# Binder design review: dephospho-CoA kinase

A target lysine, met by neighboring aspartates on the binder, marks this site on dephospho-CoA kinase from Actinomycetes. The binder is a 77-residue minibinder whose first helix lies across a surface rich in lysine and arginine.

Target sequence: MTVIGLGGKLRAGKDAVADRLVERHGYVKIGMSDALHEAMLALDPIINAASADYPDRILLVRYSDAIEDLGYTEAKKIPEVRRLLQQLGTEVGRKMIGEDTWTNIVRRRIDELEEKGIPVVLTGLRFPNEIAVIDERYGLGAITIWVERPGIEAPTTGTAAHASENSVTVEDFDFVLENDSTLDQLYAKVDTIAAEVNTL

Starting binder: MSIKDVSGLTREQKIDLMGLAMFIIDADDDGELDDALIEEFESLLEEYAEGNEDLEAFIAELDNFESLAEFVYESQQ

Here is the predicted structure of the unmutated complex.
């Protein structure tokens, strides 16, 4: 059973890679923020859903009602929703409970899918302990892939001295997938990877 | 000046910025990223840095989302 973890800079095409795996190869997609959203739903706090356009207004709703009315992506445009998710994820989860609070939930979900023989693609790998979720399964068909797209540039030199010791880089990944042409050619590369991983 | 040595953002400001940075990353993973979100993050950071000459100079060197988000993340550590 296969686990693929995806990384890459903004607009590298990670979404297209994951979508192809799901739609053509039977993968289930897990986002690293999924567990956090589920925890926020379980808490279901009352939030101020007032838009930034009306900063003096108070509009109190349940988190679950905001999700039902707007969907998760649109609800995250509400500033208090983003703030609460960050506080729960970092301040309560990682800092207070433990570094692996959220990744342990992901590990359990992967284990459940492995029992069913369902392959998994993890998106949003941003921290070393998230890569560790895949690396500890190495030899069981788990790999990490960095999606690279030409023309997505970091600023030049001077800023390299500010590189995070706690962030991931391309060197932390097993493979690089070059998104350097058409969408159809990207899909062909994804199909090749899916076939190759099945022989591991 | 190391990322850990730069003072100037309050705890609440860091939470706001990281919440938006994480939303941007999640939206990109789902194919739903709107450039307006990146502009919002950059504007908010500039607003929070206003009047702090050391911080303004430091973030001016970083000139892209990924470097700015890494700066905010490291400052929380």
């Amino acid at each position: 059973m296969t686990v693929i973890g995806l990384g890459g800079k903004l607009r590298a095409g990670k979404d297209a890679v994951a979508d192809r795996l799901v739609e053509r190869h039977g993968y289930v997609k897990i986002g690293m923020s999924d567990a956090l959203h589920e925890a926020m739903l379980a808490l279901d706090p009352i939030i101020n859903a007032a838009s930034a356009d009306y900063p003096d207004r108070i509009l109190l709703v349940r988190y679950s009602d905001a999700i039902e009315d707007l969907g998760y992506t649109e609800a995250k445009k509400i500033p208090e929703v983003r703030r609460l998710l960050q506080q729960l994820g970092t301040e309560v989860g990682r800092k207070m409970i433990g570094e692996d609070t959220w990744t342990n939930i992901v590990r359990r979900r992967i284990d459940e899918l492995e029992e069913k023989g369902i392959p998994v693609v993890l998106t949003g790998l941003r921290f070393p302990n998230e890569i560790a979720v895949i690396d500890e399964r190495y030899g069981l068909g788990a790999i990490t892939i960095w999606v690279e797209r030409p023309g997505i540039e970091a600023p030049t030199t001077g800023t390299a001295a500010h590189a995070s010791e706690n962030s991931v880089t391309v060197e932390d990944f097993d493979f690089v997938l070059e998104n350097d042409s058409t969408l159809d050619q990207l899909y062909a590369k994804v199909d090749t990877i899916a076939a190759e991983v099945n022989t591991l | 000046m190391s990322i850990k040595d730069v003072s100037g953002l309050t705890r609440e400001q860091k939470i706001d910025l990281m919440g938006l940075a994480m939303f941007i990353i999640d939206a990109d993973d789902d194919g739903e990223l709107d450039d307006a979100l990146i502009e919002e993050f950059e504007s908010l950071l500039e607003e929070y840095a206003e009047g702090n000459e050391d911080l303004e100079a430091f973030i001016a060197e970083l000139d892209n989302f990924e470097s700015l988000a890494e700066f905010v993340y490291e400052s929380q550590q």

All structures here are computed, and every effect on binding is a prediction drawn from them, not a measurement.

The lysine is target K14, which forms salt bridges with binder D28 and D29. Every change below is made in the binder, and each candidate is compared with the current lead, initially the starting design.

## 1. D34Y

Binder D34 sits in a loop and only grazes target R11. With tyrosine there, predicted affinity is far lower, and the change is dropped. No reliable pose emerges. So faint a contact does not explain the loss; the aspartate may support the loop's shape.

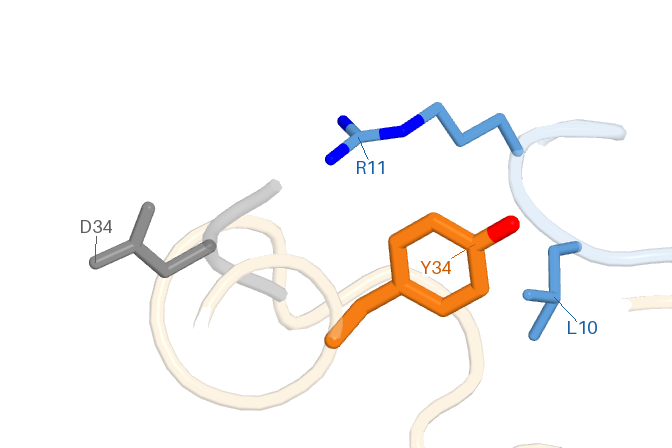
D34Y overlaid on the earlier pose near target L10 and R11, with the old side chain gray, the new one orange and target residues blue. These views use one predicted model apiece and draw its polar contacts as dashes; the discussion ignores those that don't recur across predictions.

## 2. L62F and E70D

Loop residue L62 has no lasting target contact, and E70 in helix 4 brushes target A163. The candidate outperforms the starting design in silico and becomes the current lead.

The pose shifts: F62 rests against target T159 and H162, and D70 against target L10. Binder K4 takes over from binder R11 in pairing with target E91. The larger ring and shorter acid may seat the binder better, but neither can be credited alone.

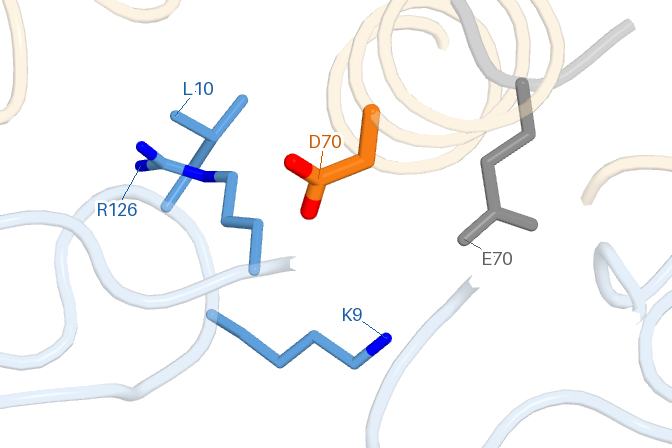
E70D near target K9, L10 and R126, with the old binder overlaid on the new pose.

## 3. F23Y and D26V

In helix 1, F23 lies against target T73, K76, K77 and R82, while D26 hydrogen-bonds to target S33 and H37 and pairs with K76. Predicted affinity is about the same, so the current lead stays.

Y23 keeps most of the ring's contacts, and V26 touches target S33. Binder D30 picks up the salt bridge to target K76, possibly compensating for the missing acid.

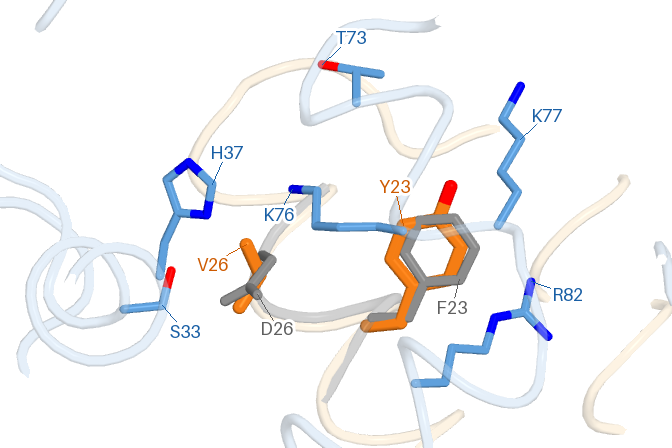
F23Y and D26V among target S33, H37, K76, K77 and R82.

## 4. I25Y and G31R

I25 in helix 1 nestles against target L10 and R126, and loop residue G31 skims target D15. This candidate underperforms badly in silico and is set aside.

Both new residues keep the same partners, although binder K4 loses its salt bridge to target E91. The contacts explain little; tyrosine may crowd the site, or the loop may need glycine's flexibility.

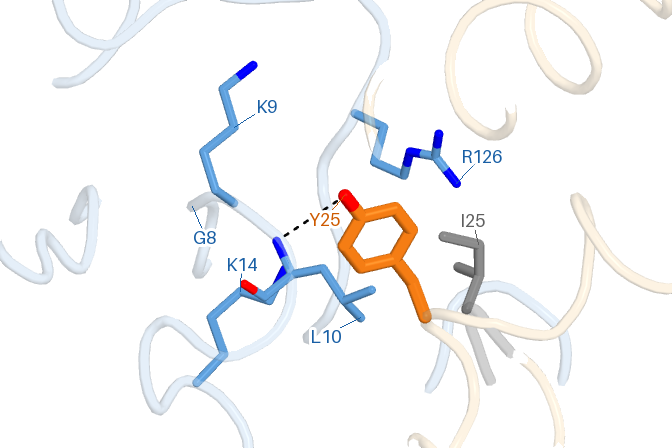
I25Y beside target K9, L10, K14 and R126.

## 5. L20Q and D35R

L20 in helix 1 leans on target R82, and D35 in helix 2 forms a salt bridge with target R11. Predicted affinity is much lower, and neither change is kept.

The binder cannot be placed with confidence. Arginine probably repels the target arginine, and glutamine may weaken hydrophobic packing; either could be responsible.

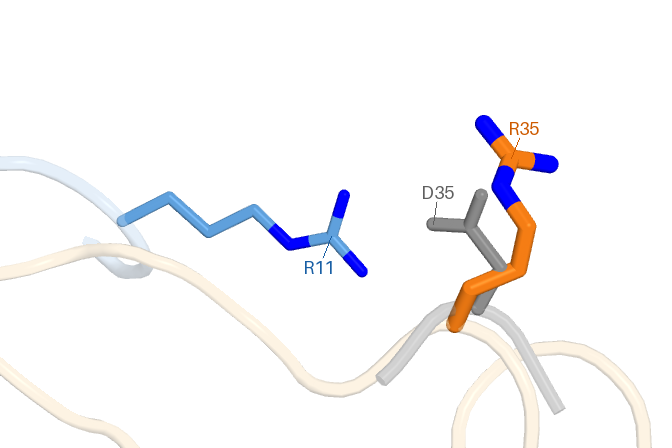
D35R overlaid on the earlier pose beside target R11.

## 6. M18N and D28W

Both positions are in helix 1. M18 contacts target Q86, while D28 touches target L10, hydrogen-bonds to the backbone of target R11 and pairs with K14. The candidate underperforms by a wide margin in silico and is discarded.

Its pose is unresolved. Tryptophan seems poorly suited to a spot that holds a small carboxylate, though losing methionine's packing may also contribute.

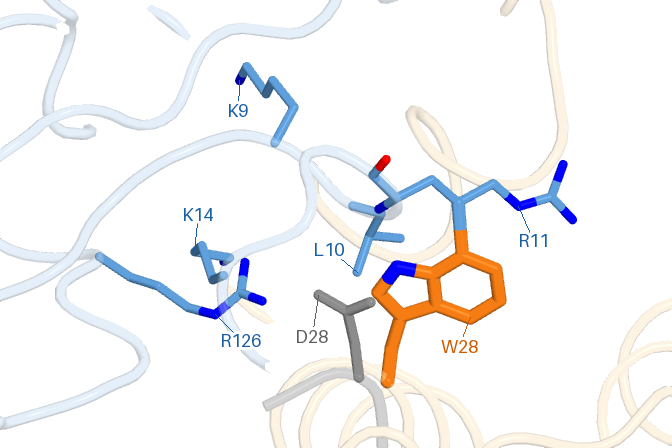
D28W among target L10, R11 and K14.

## 7. Q76E

Q76, at the end of helix 4, hydrogen-bonds to target Q86 and T90. Glutamate leaves predicted affinity essentially unchanged and is not adopted. E76 instead bonds through its backbone to target R94, suggesting that the original hydrogen bonds are replaceable.

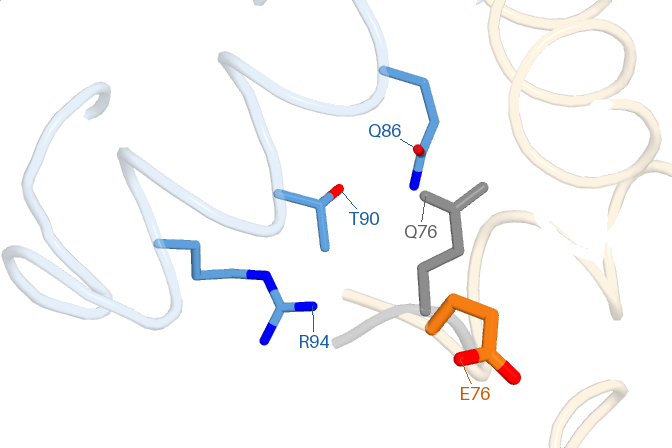
Q76E with target Q86, T90 and R94.

## 8. F23H

The ring of binder F23 in helix 1 sits among target T73, K76, K77 and R82. With histidine, predicted affinity is higher, and this candidate becomes the current lead.

H23 still lies against target K76 and K77, and now hydrogen-bonds to the K76 backbone and to R82. A compact ring that can donate and accept hydrogen bonds probably suits these polar surroundings. The tyrosine tried earlier makes no such bonds, perhaps because its hydroxyl sits farther out.

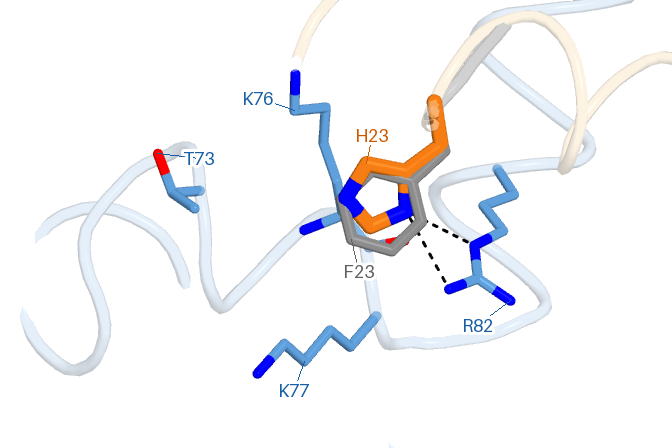
F23H among target T73, K76, K77 and R82.

## 9. I15D and E74Y

I15 in helix 1 rests on target R83. E74 in helix 4 touches target S167 and bonds through its backbone to S164. In silico, the pair greatly underperforms the current lead and is dropped.

D15 of the binder hydrogen-bonds to target Q87, while Y74 meets target F127 and S167. These contacts apparently cannot repay the loss of isoleucine's packing, glutamate's interactions, or both.

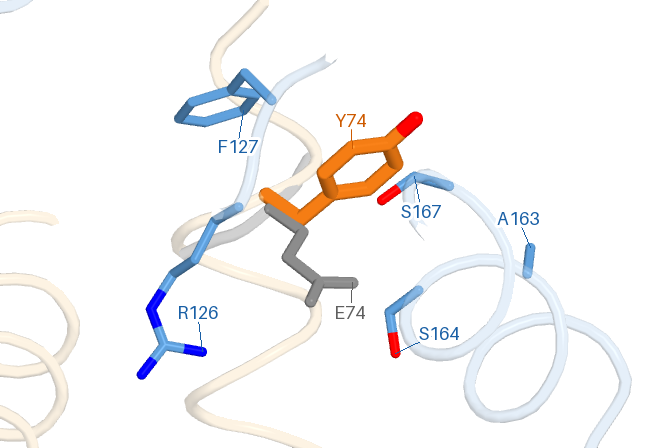
E74Y near target F127, S164 and S167.

## 10. L33I

Loop residue L33 makes only glancing contact with target L10 and R11. The isoleucine candidate performs on a par in silico, so leucine stays. I33 settles against target R11, and the backbone of binder D34 bonds to that arginine, but the added contacts bring no clear benefit.

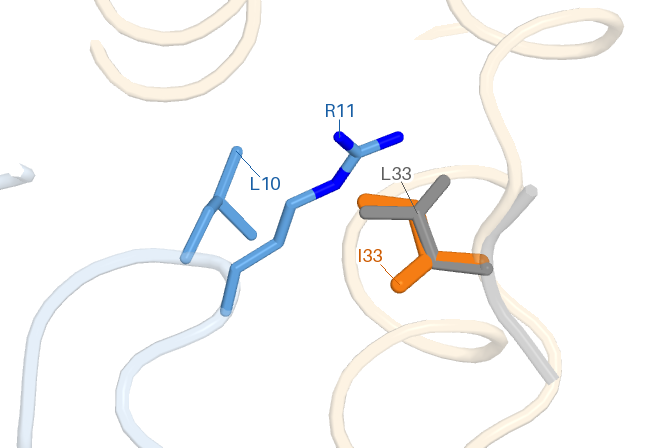
L33I beside target L10 and R11.

## 11. I15T and F71L

I15 in helix 1 contacts target R83, and F71 in helix 4 covers target A163. Predicted affinity is lower, and the current lead stands.

Each replacement keeps its partner, while binder E74 loses its backbone bond to target S164. The smaller side chains probably bury less nonpolar surface, though their effects cannot be separated.

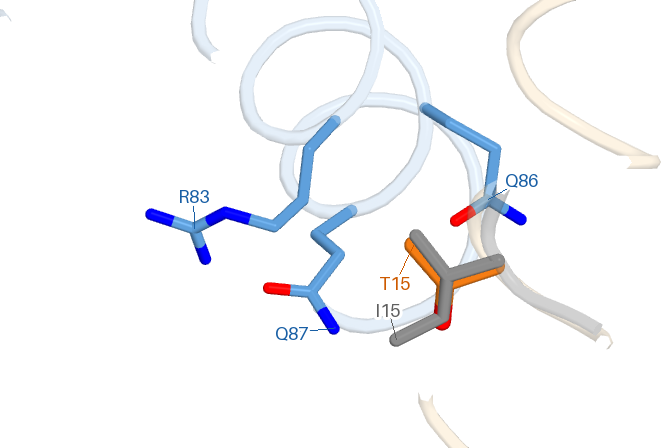
I15T with target R83, Q86 and Q87.

## 12. D28Y and E32N

D28 in helix 1 engages target L10, K14 and the R11 backbone, while loop residue E32 touches and hydrogen-bonds to target T73. The candidate has far lower predicted affinity and is not retained.

No dependable pose is found. As in candidate 6, a bulky aromatic replaces the aspartate, plausibly causing crowding as well as removing its charge.

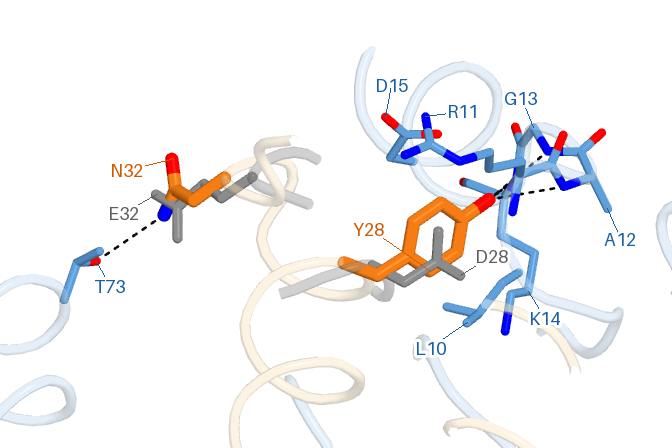
D28Y and E32N near target L10, R11, K14 and T73.

## 13. E32N

This candidate changes only E32, the loop residue bonded to target T73. Predicted affinity holds about level, and the change is not carried forward.

N32 preserves both the hydrogen bond and the packing, so charge appears dispensable here. That points to D28Y as the main cause of the previous loss.

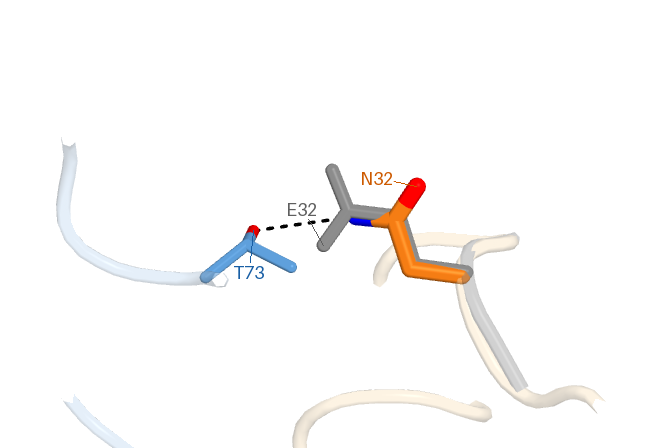
E32N beside target T73.

## 14. E40F

E40 in helix 2 forms a salt bridge with target R82. Phenylalanine underperforms severely in silico, so glutamate remains. The complex has no convincing pose. Since this change stands alone, position 40 clearly matters to the prediction, probably because the arginine needs an acidic partner.

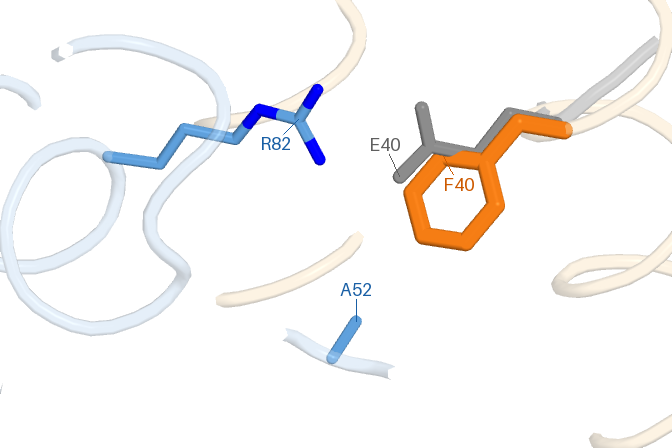
E40F overlaid on the earlier pose near target A52 and R82.

## 15. I25L and D28N

In helix 1, I25 contacts target L10 and R126, while D28 meets target L10, K14 and the R11 backbone. These conservative changes give lower predicted affinity and are left behind.

L25 keeps the same partners. N28 retains the packing and backbone bond but lacks the salt bridge to target K14. The missing charge is the likeliest cause, although leucine's different shape cannot be excluded.

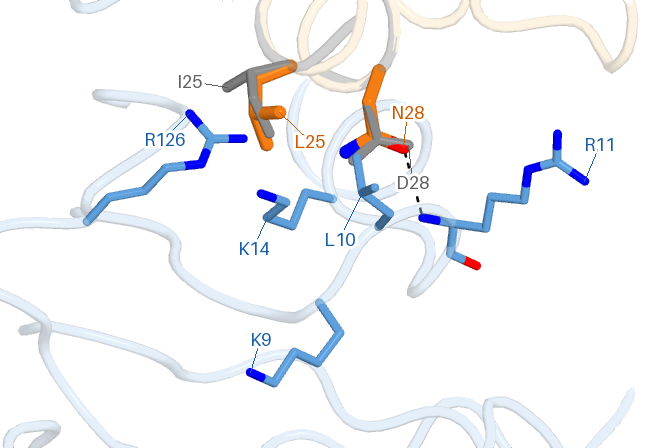
I25L and D28N among target L10, R11, K14 and R126.

## 16. D34A and E74K

Loop residue D34 lightly contacts target R11, and E74 in helix 4 engages target S164 and S167. The candidate underperforms heavily in silico, leaving the current lead in place.

A34 stays peripheral, and K74 lies against target F127 and S167. Binder I25 and D28 lose their packing with target L10, and binder H23 its hydrogen bond to target R82. Removing acids and adding a lysine may unsettle the fit to this basic surface.

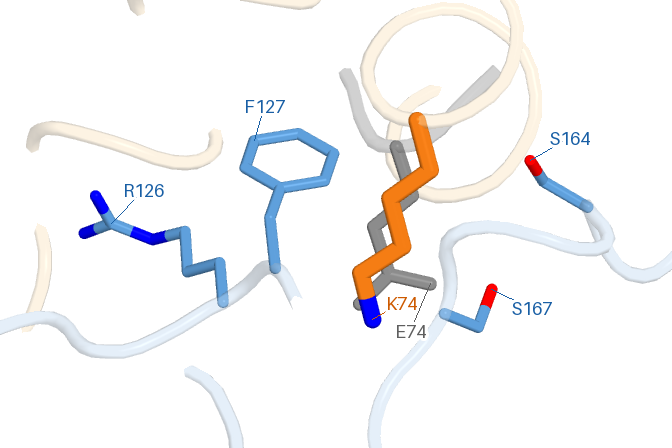
E74K near target R126, F127, S164 and S167.

## 17. E61T

E61 in helix 3 rests against target T159. With threonine, predicted affinity is comparable, and the current lead is unchanged. T61 only skirts target G158, T159 and H162, which suggests that close packing at this position contributes little.

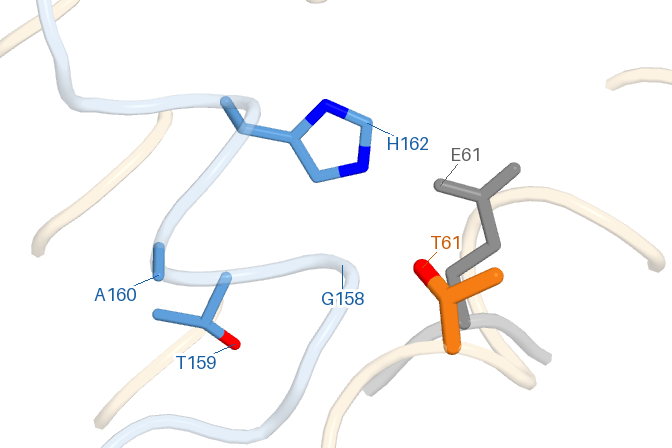
E61T alongside target G158, T159, A160 and H162.

## 18. E32Y and D35L

Loop residue E32 bonds to target T73, and D35 in helix 2 pairs with target R11. Predicted affinity is far lower, and both changes are dropped.

The binder's placement is uncertain. Losing the D35 salt bridge is a plausible cause, consistent with candidate 5, but tolerance of asparagine at position 32 need not extend to tyrosine.

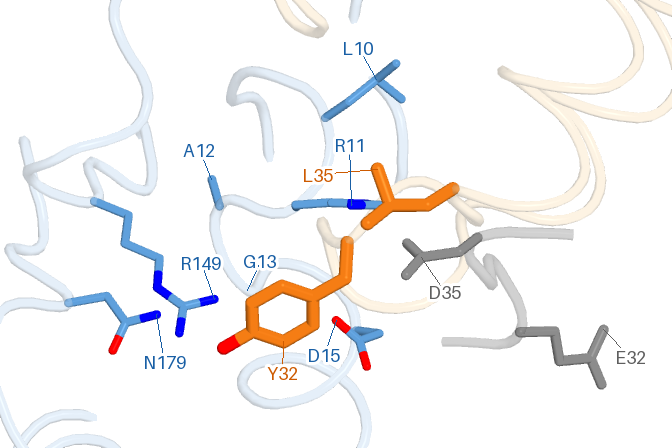
E32Y and D35L overlaid on the earlier pose near target L10, R11 and D15.

## What this target wants from a binder

The best design is candidate 8, carrying F23H, L62F and E70D. Its predicted affinity is far higher than that of the starting design, and its interface is modeled with confidence.

Final binder: MSIKDVSGLTREQKIDLMGLAMHIIDADDDGELDDALIEEFESLLEEYAEGNEDLEAFIAEFDNFESLADFVYESQQ

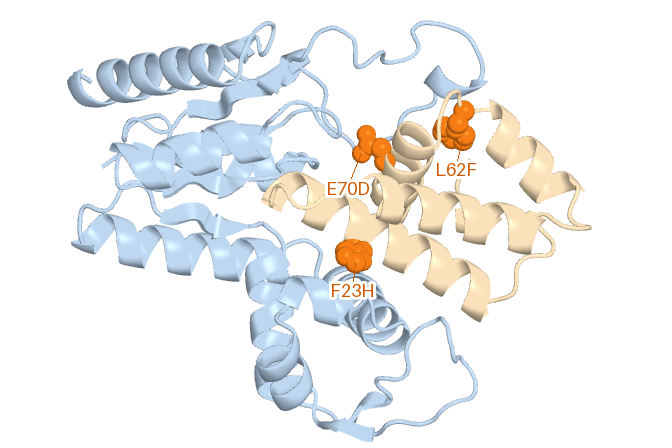
The final complex, with the target pale blue, the binder pale orange and side chains that differ from the start as orange spheres.

The predictions favor binder acids facing the target's basic residues: D28 and D29 at K14, D35 at R11, and E40 at R82. The evidence is clearest for D28 and E40, since D35 changes only in pairs and D29 is untested. At binder position 23, they favor histidine, which combines packing with hydrogen bonds to target K76 and R82. Binder F62 and D70 are favored together, lying against target A160 and L10 in the final model.

Nonpolar binder residues also appear worth keeping, on the evidence of paired changes: I15 on target R83, M18 on Q86, I25 on L10 and R126, and F71 on A163. There is latitude for E32N, L33I, E61T and Q76E, each roughly neutral.

The predictions argue against aromatics at binder positions 28, 34 and 40, and against combinations that remove E74 or bring positive charge toward this already basic site.